Biochemist: The target is a DUF1653 domain-containing protein from Octadecabacter: MSKLAALWRILIGESSSAPWAATHRHRKGGLYRVIGPAILEADRSSVVIYDDAEGTVWVRSKAEFYDGRFTPL

The starting binder is a nanobody, numbered sequentially along its chain: QVQLVESGGGLVQPGGSLRLSCAASGFISDIIIMAWFRQAPGKEREGVSWLDLRSGETTYVDSVKDRFTISRHNANNTVYLQMNMLKPEDTAIYYCAAMEINRLPTAIAIKLYWGQGTQVTVSS

Folding the sequences together gives this model.
């Protein structure tokens, strides 16, 4: 619980005053903003945390995020 | 999708009590946390309390600890915030929020849902 509460504060508190702006485009056309890297505690894997304009936060392995399916803007 | 509707706000004197309600509807099976946030005029929205729907564990920000209690009704999808010993600095719009987590084959999707808010004003 407390780790998830801290995640909520970080994800929503830091960007409340700035408009959402994409940093990457997926090869299928969707626009996404990279929030940052992270390590999953369960298996110590490297991931990228990113979101879209609709407010969904995504978590994907770092290897898959940087395999060419996302292009920096 | 998920809809959240808050109720129970109002005007109350310092030292008074209010109970906020948040009714959740829609496709709620993947909601794992429900929470209360608040936003005072000219300030950023801040967390107040969180309820883990799977474990029942509760968390509070220090400024409301021992005064506020988050809970849920056993038979429905309603979460409450009991606010006691209210102070003028508790004046804010209070928002209900929910976190949905879906594990997909290639990614984890986290979606936050927000209610429209209910005004709480603590003034003499």
């Amino acid at each position: 619980m407390s780790k998830l509460a801290a995640l909520w504060r970080i994800l929503i508190g830091e960007s409340s005053s700035a408009p959402w702006a994409a940093t990457h485009r997926h090869r299928k056309g969707g626009l996404y903003r990279v929030i940052g890297p992270a390590i999953l505690e369960a298996d110590r894997s490297s991931v990228v945390i990113y979101d879209d304009a609709e407010g969904t936060v995504w978590v994907r392995s770092k290897a898959e995020f940087y395999d060419g399916r996302f292009t920096p803007l | 999708q998920v809809q959240l509707v808050e109720s129970g706000g109002g005007l109350v004197q310092p030292g008074g009590s209010l109970r906020l309600s948040c009714a959740a509807s829609g496709f709620i099976s993947d909601i794992i946390i429900m929470a209360w946030f608040r936003q005072a005029p000219g300030k950023e929205r801040e967390g107040v309390s969180w309820l883990d729907l799977r474990s029942g564990e509760t968390t509070y920000v220090d400024s409301v600890k021992d005064r506020f209690t988050i809970s849920r009704h056993n038979a429905n999808n309603t979460v409450y915030l009991q606010m006691n010993m209210l102070k003028p600095e508790d004046t804010a719009i209070y928002y209900c929020a929910a976190m949905e987590i879906n594990r997909l084959p290639t990614a984890i999707a986290i979606k936050l849902y927000w209610g429209q808010g209910t005004q709480v004003t603590v003034s003499s």

Structural biologist: All structures and binding effects here are computed predictions, not measurements.

Biochemist: What happens with the replacements T59I in CDR2 and I108L and A109Q in CDR3?

Structural biologist: They come out behind the starting design in the prediction, so it remains the reference. Originally, binder Ile108 forms a backbone hydrogen bond with target Val59, Ala109 rests against target Trp58, and Thr59 grazes target Ser2. The variant cannot be placed reliably, leaving the cause unclear.

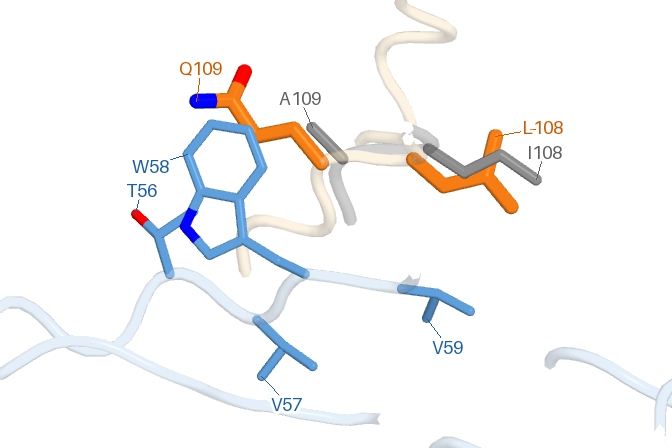
A109Q and I108L beside target Thr56 through Val59, with old side chains gray, new ones orange and target residues blue. In every panel, a dashed line is a polar contact in that particular model; the text counts only contacts that most of the models share.

Biochemist: And A107R, in CDR3?

Structural biologist: It is predicted to improve binding and joins the reference. Alanine contacts target Arg60; arginine also reaches target Trp58. That extra packing may outweigh bringing two positive charges together and losing some other CDR3 contacts.

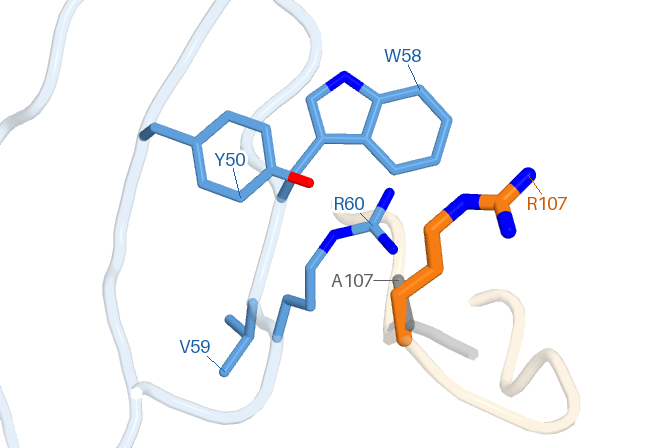
A107R near target Trp58 and Arg60.

Biochemist: How about R54G in CDR2, with L104F and L112F in CDR3?

Structural biologist: The trio comes out ahead in the prediction and is kept. Binder Phe112 adds target Ile12 to leucine's partners, Trp8 and Leu11, while Phe104 settles against target Trp58, which leucine only skims. Position 54 makes no lasting contact either way. The rings plausibly cover more hydrophobic surface, though no replacement is isolated.

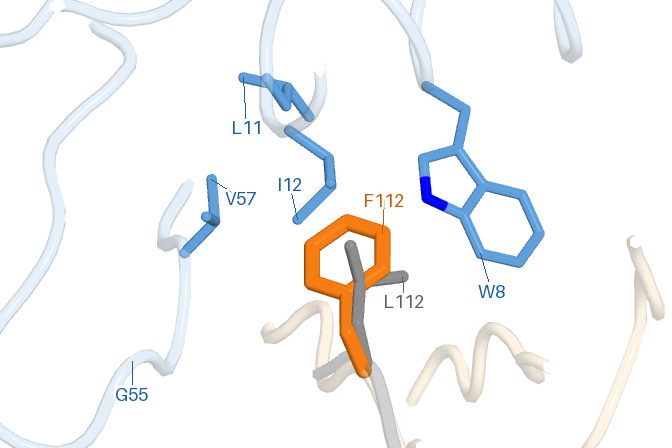
L112F among target Trp8, Leu11 and Ile12.

Biochemist: What about A35V in CDR1 with A97W in CDR3?

Structural biologist: The pair is predicted to impair binding and is dropped. Both alanines lie against target Trp8. Afterwards Val35 has no stable partner, Trp97 meets target Leu11 instead, and the binder shifts, pulling its Ile33 off target Leu4 and Trp8. The larger side chains probably crowd Trp8's space.

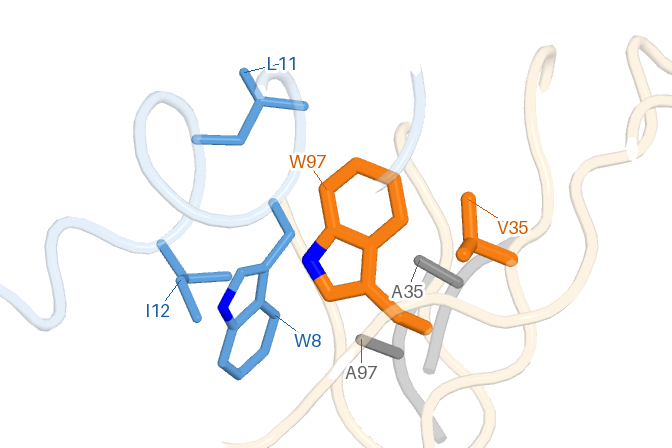
A35V and A97W around target Trp8, Leu11 and Ile12.

Biochemist: Does I28T, in CDR1, matter?

Structural biologist: Predicted binding is about unchanged, so the reference stands. Neither side chain consistently reaches the target, which probably explains the indifference to polarity.

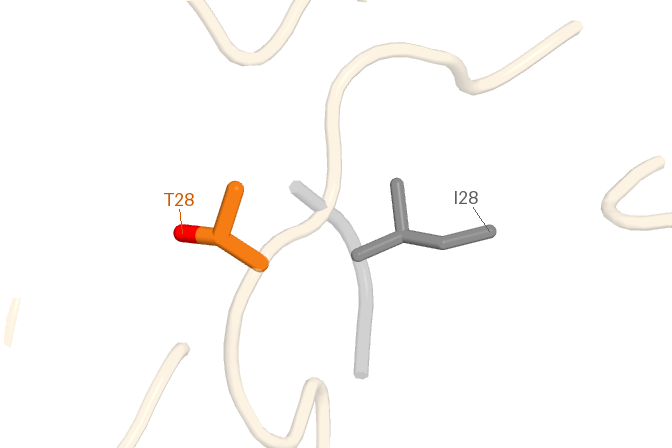
I28T, with the old binder overlaid on the new pose and no target residue close enough to draw.

Biochemist: And the CDR3 replacements I108L and I110L?

Structural biologist: They come out about level in the prediction and are not kept. Their backbone hydrogen bonds to target Val59 and Val57 persist, as expected for bonds that do not use side chains. Binder Leu108 adds packing on Val59, while Phe112 exchanges target Ile12 for Val57.

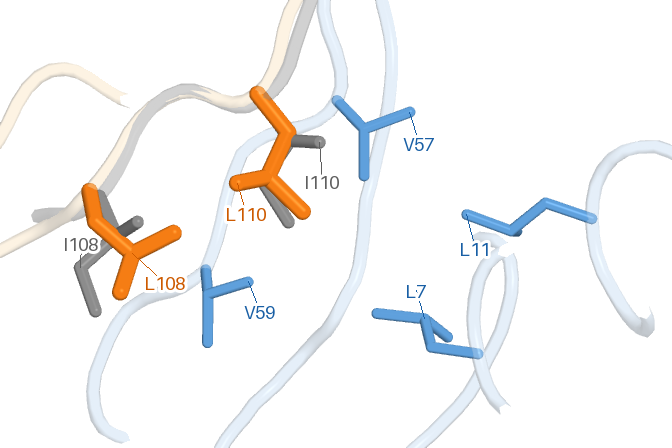
I108L and I110L beside target Val57 and Val59.

Biochemist: What does I33V do in CDR1?

Structural biologist: It leaves predicted binding much the same, and the reference keeps isoleucine. Valine still covers target Leu4 and Trp8, so the extra carbon seems dispensable.

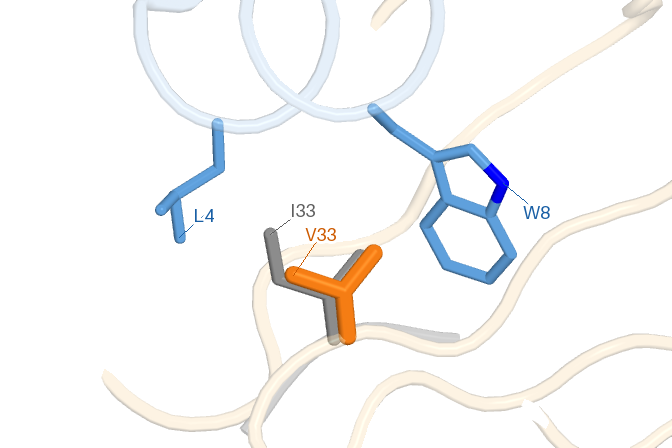
I33V beside target Leu4 and Trp8.

Biochemist: Suppose I33V comes with K111T and F112W in CDR3?

Structural biologist: That combination falls far behind in the prediction and is discarded. In the reference, binder Lys111 lies against target Thr56, and Phe112 against target Trp8, Leu11 and Ile12; the variant yields no trustworthy arrangement. Since I33V alone is neutral, suspicion falls on the CDR3 replacements.

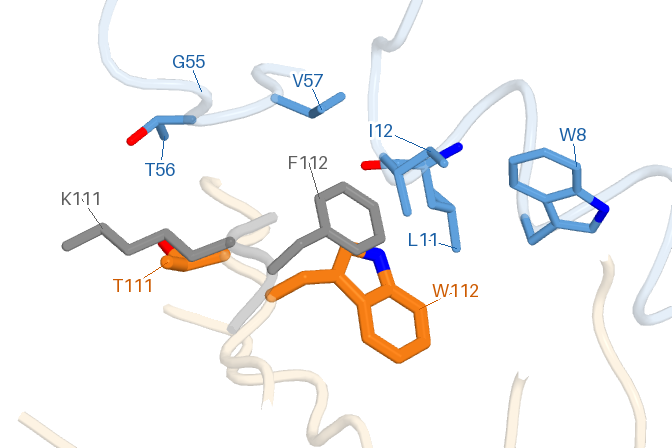
K111T and F112W near target Trp8, Leu11, Ile12 and Thr56.

Biochemist: And F112W paired with I110L?

Structural biologist: This is predicted to impair binding, so neither stays. Binder Leu110 preserves the contacts with target Val57, but Trp112 keeps only Ile12 of phenylalanine's three partners. Binder Ile33 and Ala35 also leave target Trp8. With I110L tolerated earlier, an oversized tryptophan is the likelier cause.

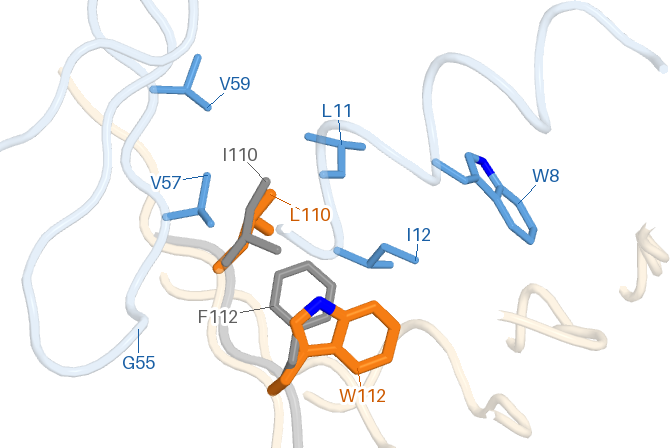
I110L and F112W near target Trp8, Leu11, Ile12 and Val57.

Biochemist: What about A35V by itself?

Structural biologist: It comes out behind in the prediction and is set aside. Valine only brushes target Trp8, where alanine sits snugly, and binder Ile33 and Trp50 lose that ring too. Even two added methyl groups apparently push it away.

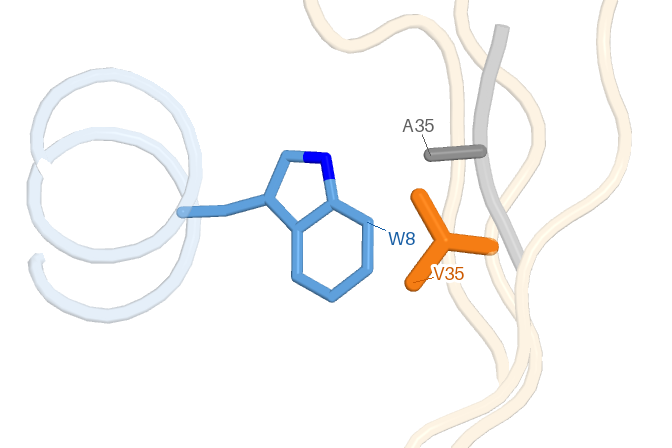
A35V next to target Trp8.

Biochemist: How do I32V and I33L fare in CDR1?

Structural biologist: Together they are predicted to improve binding, giving a new reference. Binder Val32 engages target Leu4, which isoleucine scarcely reaches, and Leu33 retains Leu4 and Trp8. Binder Glu57 also gains a hydrogen bond to the backbone of target Ser2. The reshaped pair may seat the start of the target's helix better.

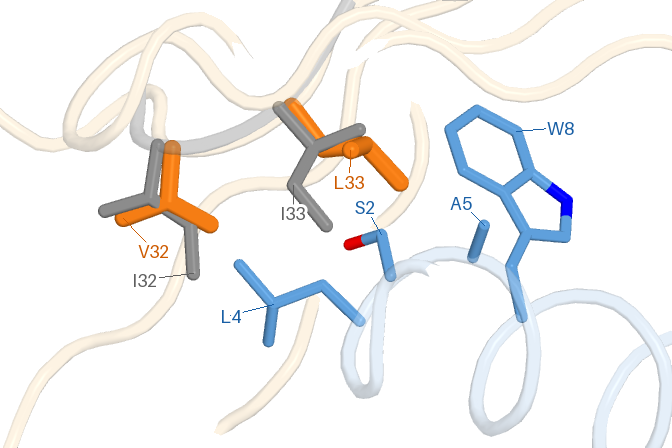
I32V and I33L near target Ser2, Leu4, Ala5 and Trp8.

Biochemist: And A98L, T106V and I110F, all in CDR3?

Structural biologist: They are predicted to impair binding greatly and are dropped. Binder Val106 loosens threonine's contact with target Glu64, and lacks a hydroxyl to suit that acid. Phe110 keeps the backbone bond to target Val57, but its side chain packs against Val59 instead. Position 98 remains marginal to target Trp8. These modest changes don't fully explain so large a loss.

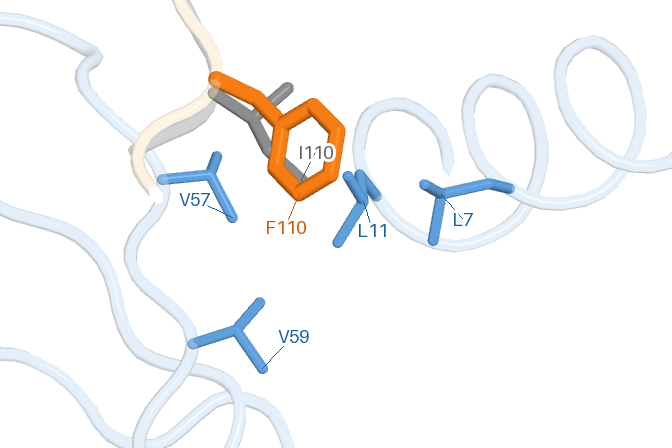
I110F among target Leu7, Leu11, Val57 and Val59.

Biochemist: What follows from L33V in CDR1, with N102I and R107V in CDR3?

Structural biologist: The set comes out ahead in the prediction and is carried forward. Binder Val107 keeps arginine's packing on target Trp58 and Arg60 without the charge repulsion, a plausible but unisolated benefit. Val33 holds target Leu4 and Trp8, and position 102 still has no regular partner. Binder Glu57 adds a hydrogen bond to the backbone of target Met1, though Phe104 leaves Trp58.

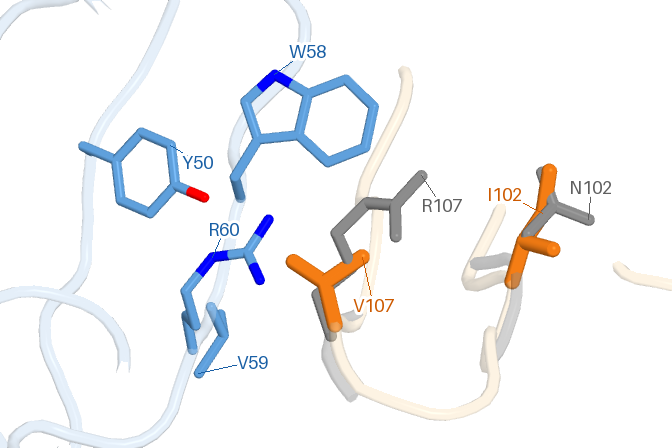
R107V and N102I, with target Trp58 and Arg60.

Biochemist: How about E57N in CDR2, with M99A and I108G in CDR3?

Structural biologist: The prediction puts them far behind, and the reference stays. Beforehand, binder Glu57 hydrogen-bonds to the backbone of target Met1 and Ser2, Met99 covers target Leu4 and Trp8, and Ile108 pairs with target Val59. No dependable complex emerges afterwards. Shorter side chains could forfeit contacts, and glycine could loosen the paired strand.

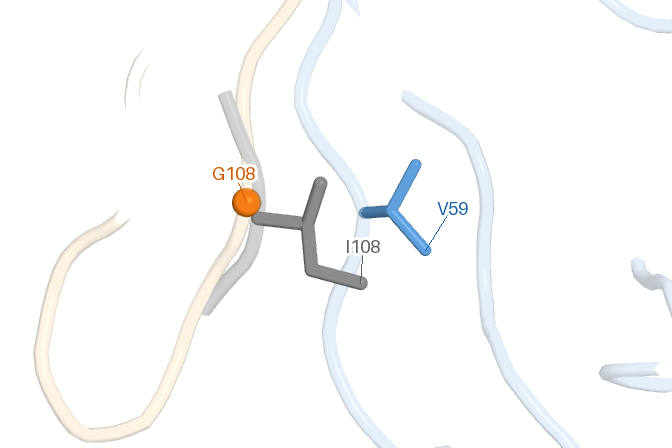
I108G beside target Val59.

Biochemist: And D52E in CDR2, with A98G and K111L in CDR3?

Structural biologist: They are predicted to impair binding and are not kept. Binder Glu52 retains aspartate's hydrogen bond to target Ser2 and adds contact with Leu4. Leu111 still meets target Thr56, and position 98 still grazes target Trp8. Binder Glu57 loses its bond to target Met1, but the contacts otherwise explain little.

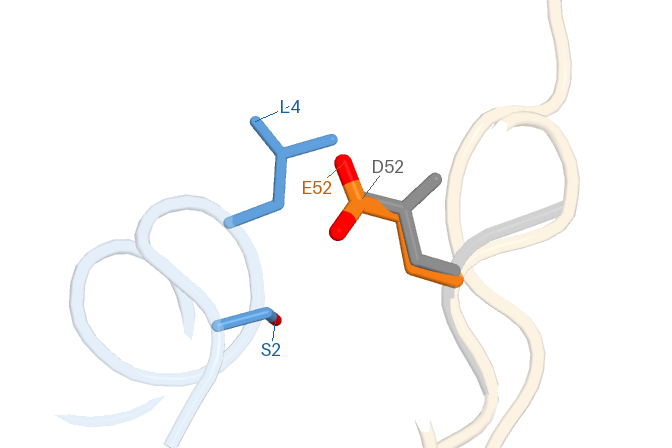
D52E near target Ser2 and Leu4.

Biochemist: What about M99Y, K111N and F112L in CDR3?

Structural biologist: They come out far behind in the prediction and are discarded. The reference's Met99 and Phe112 both contact target Trp8, and Lys111 contacts target Thr56; the variant's placement is uncertain. A rigid tyrosine and a smaller leucine may spoil the fit around Trp8, but K111N could also contribute.

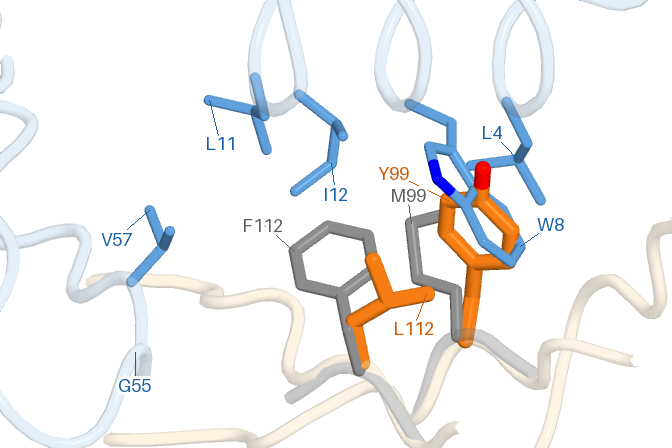
M99Y and F112L near target Leu4, Trp8, Leu11 and Ile12, with the variant overlaid on the earlier design's pose.

Biochemist: Which design is best overall?

Structural biologist: The reference carrying I32V, I33V, R54G, N102I, L104F, A107V and L112F relative to the start. It comes out far ahead of the starting design in the prediction, with a confidently modelled interface: QVQLVESGGGLVQPGGSLRLSCAASGFISDIVVMAWFRQAPGKEREGVSWLDLGSGETTYVDSVKDRFTISRHNANNTVYLQMNMLKPEDTAIYYCAAMEIIRFPTVIAIKFYWGQGTQVTVSS

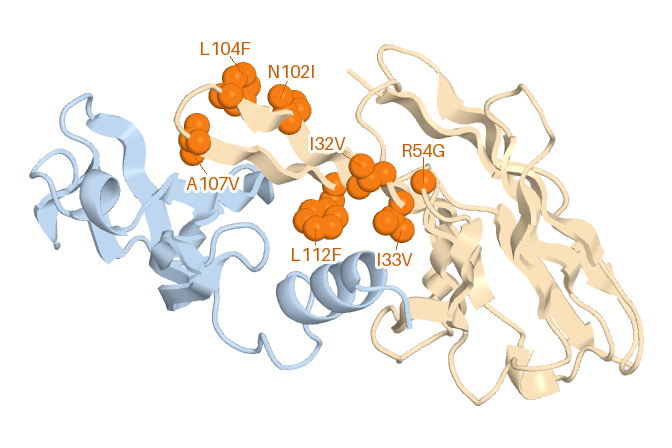
The final complex, target pale blue and binder pale orange, with side chains that differ from the start as orange spheres.

Biochemist: So what does this target want from a binder?

Structural biologist: The predictions favor a fitted hydrophobic pocket for its helix, especially Trp8. On the binder, that means small alanines at 35 and 97, aliphatic residues at 32 and 33, flexible Met99, and aromatic Phe37, Trp50 and Phe112, the last also covering target Leu11 and Ile12.

They also favor backbone pairing of binder 108 and 110 with target Val59 and Val57, where isoleucine and leucine both serve. Binder 107 should reach target Trp58 and Arg60, probably best without a positive charge. At the edges, binder Asp52 and Glu57 supply hydrogen bonds to the target's N-terminus, and Thr106 meets target Glu64.

Avoid crowding Trp8: the clearest evidence is against valine at binder 35, while tryptophan at 97 or 112 fares poorly in combinations. Every variant replacing Met99 or Lys111 also comes out behind in the prediction, though always alongside other replacements.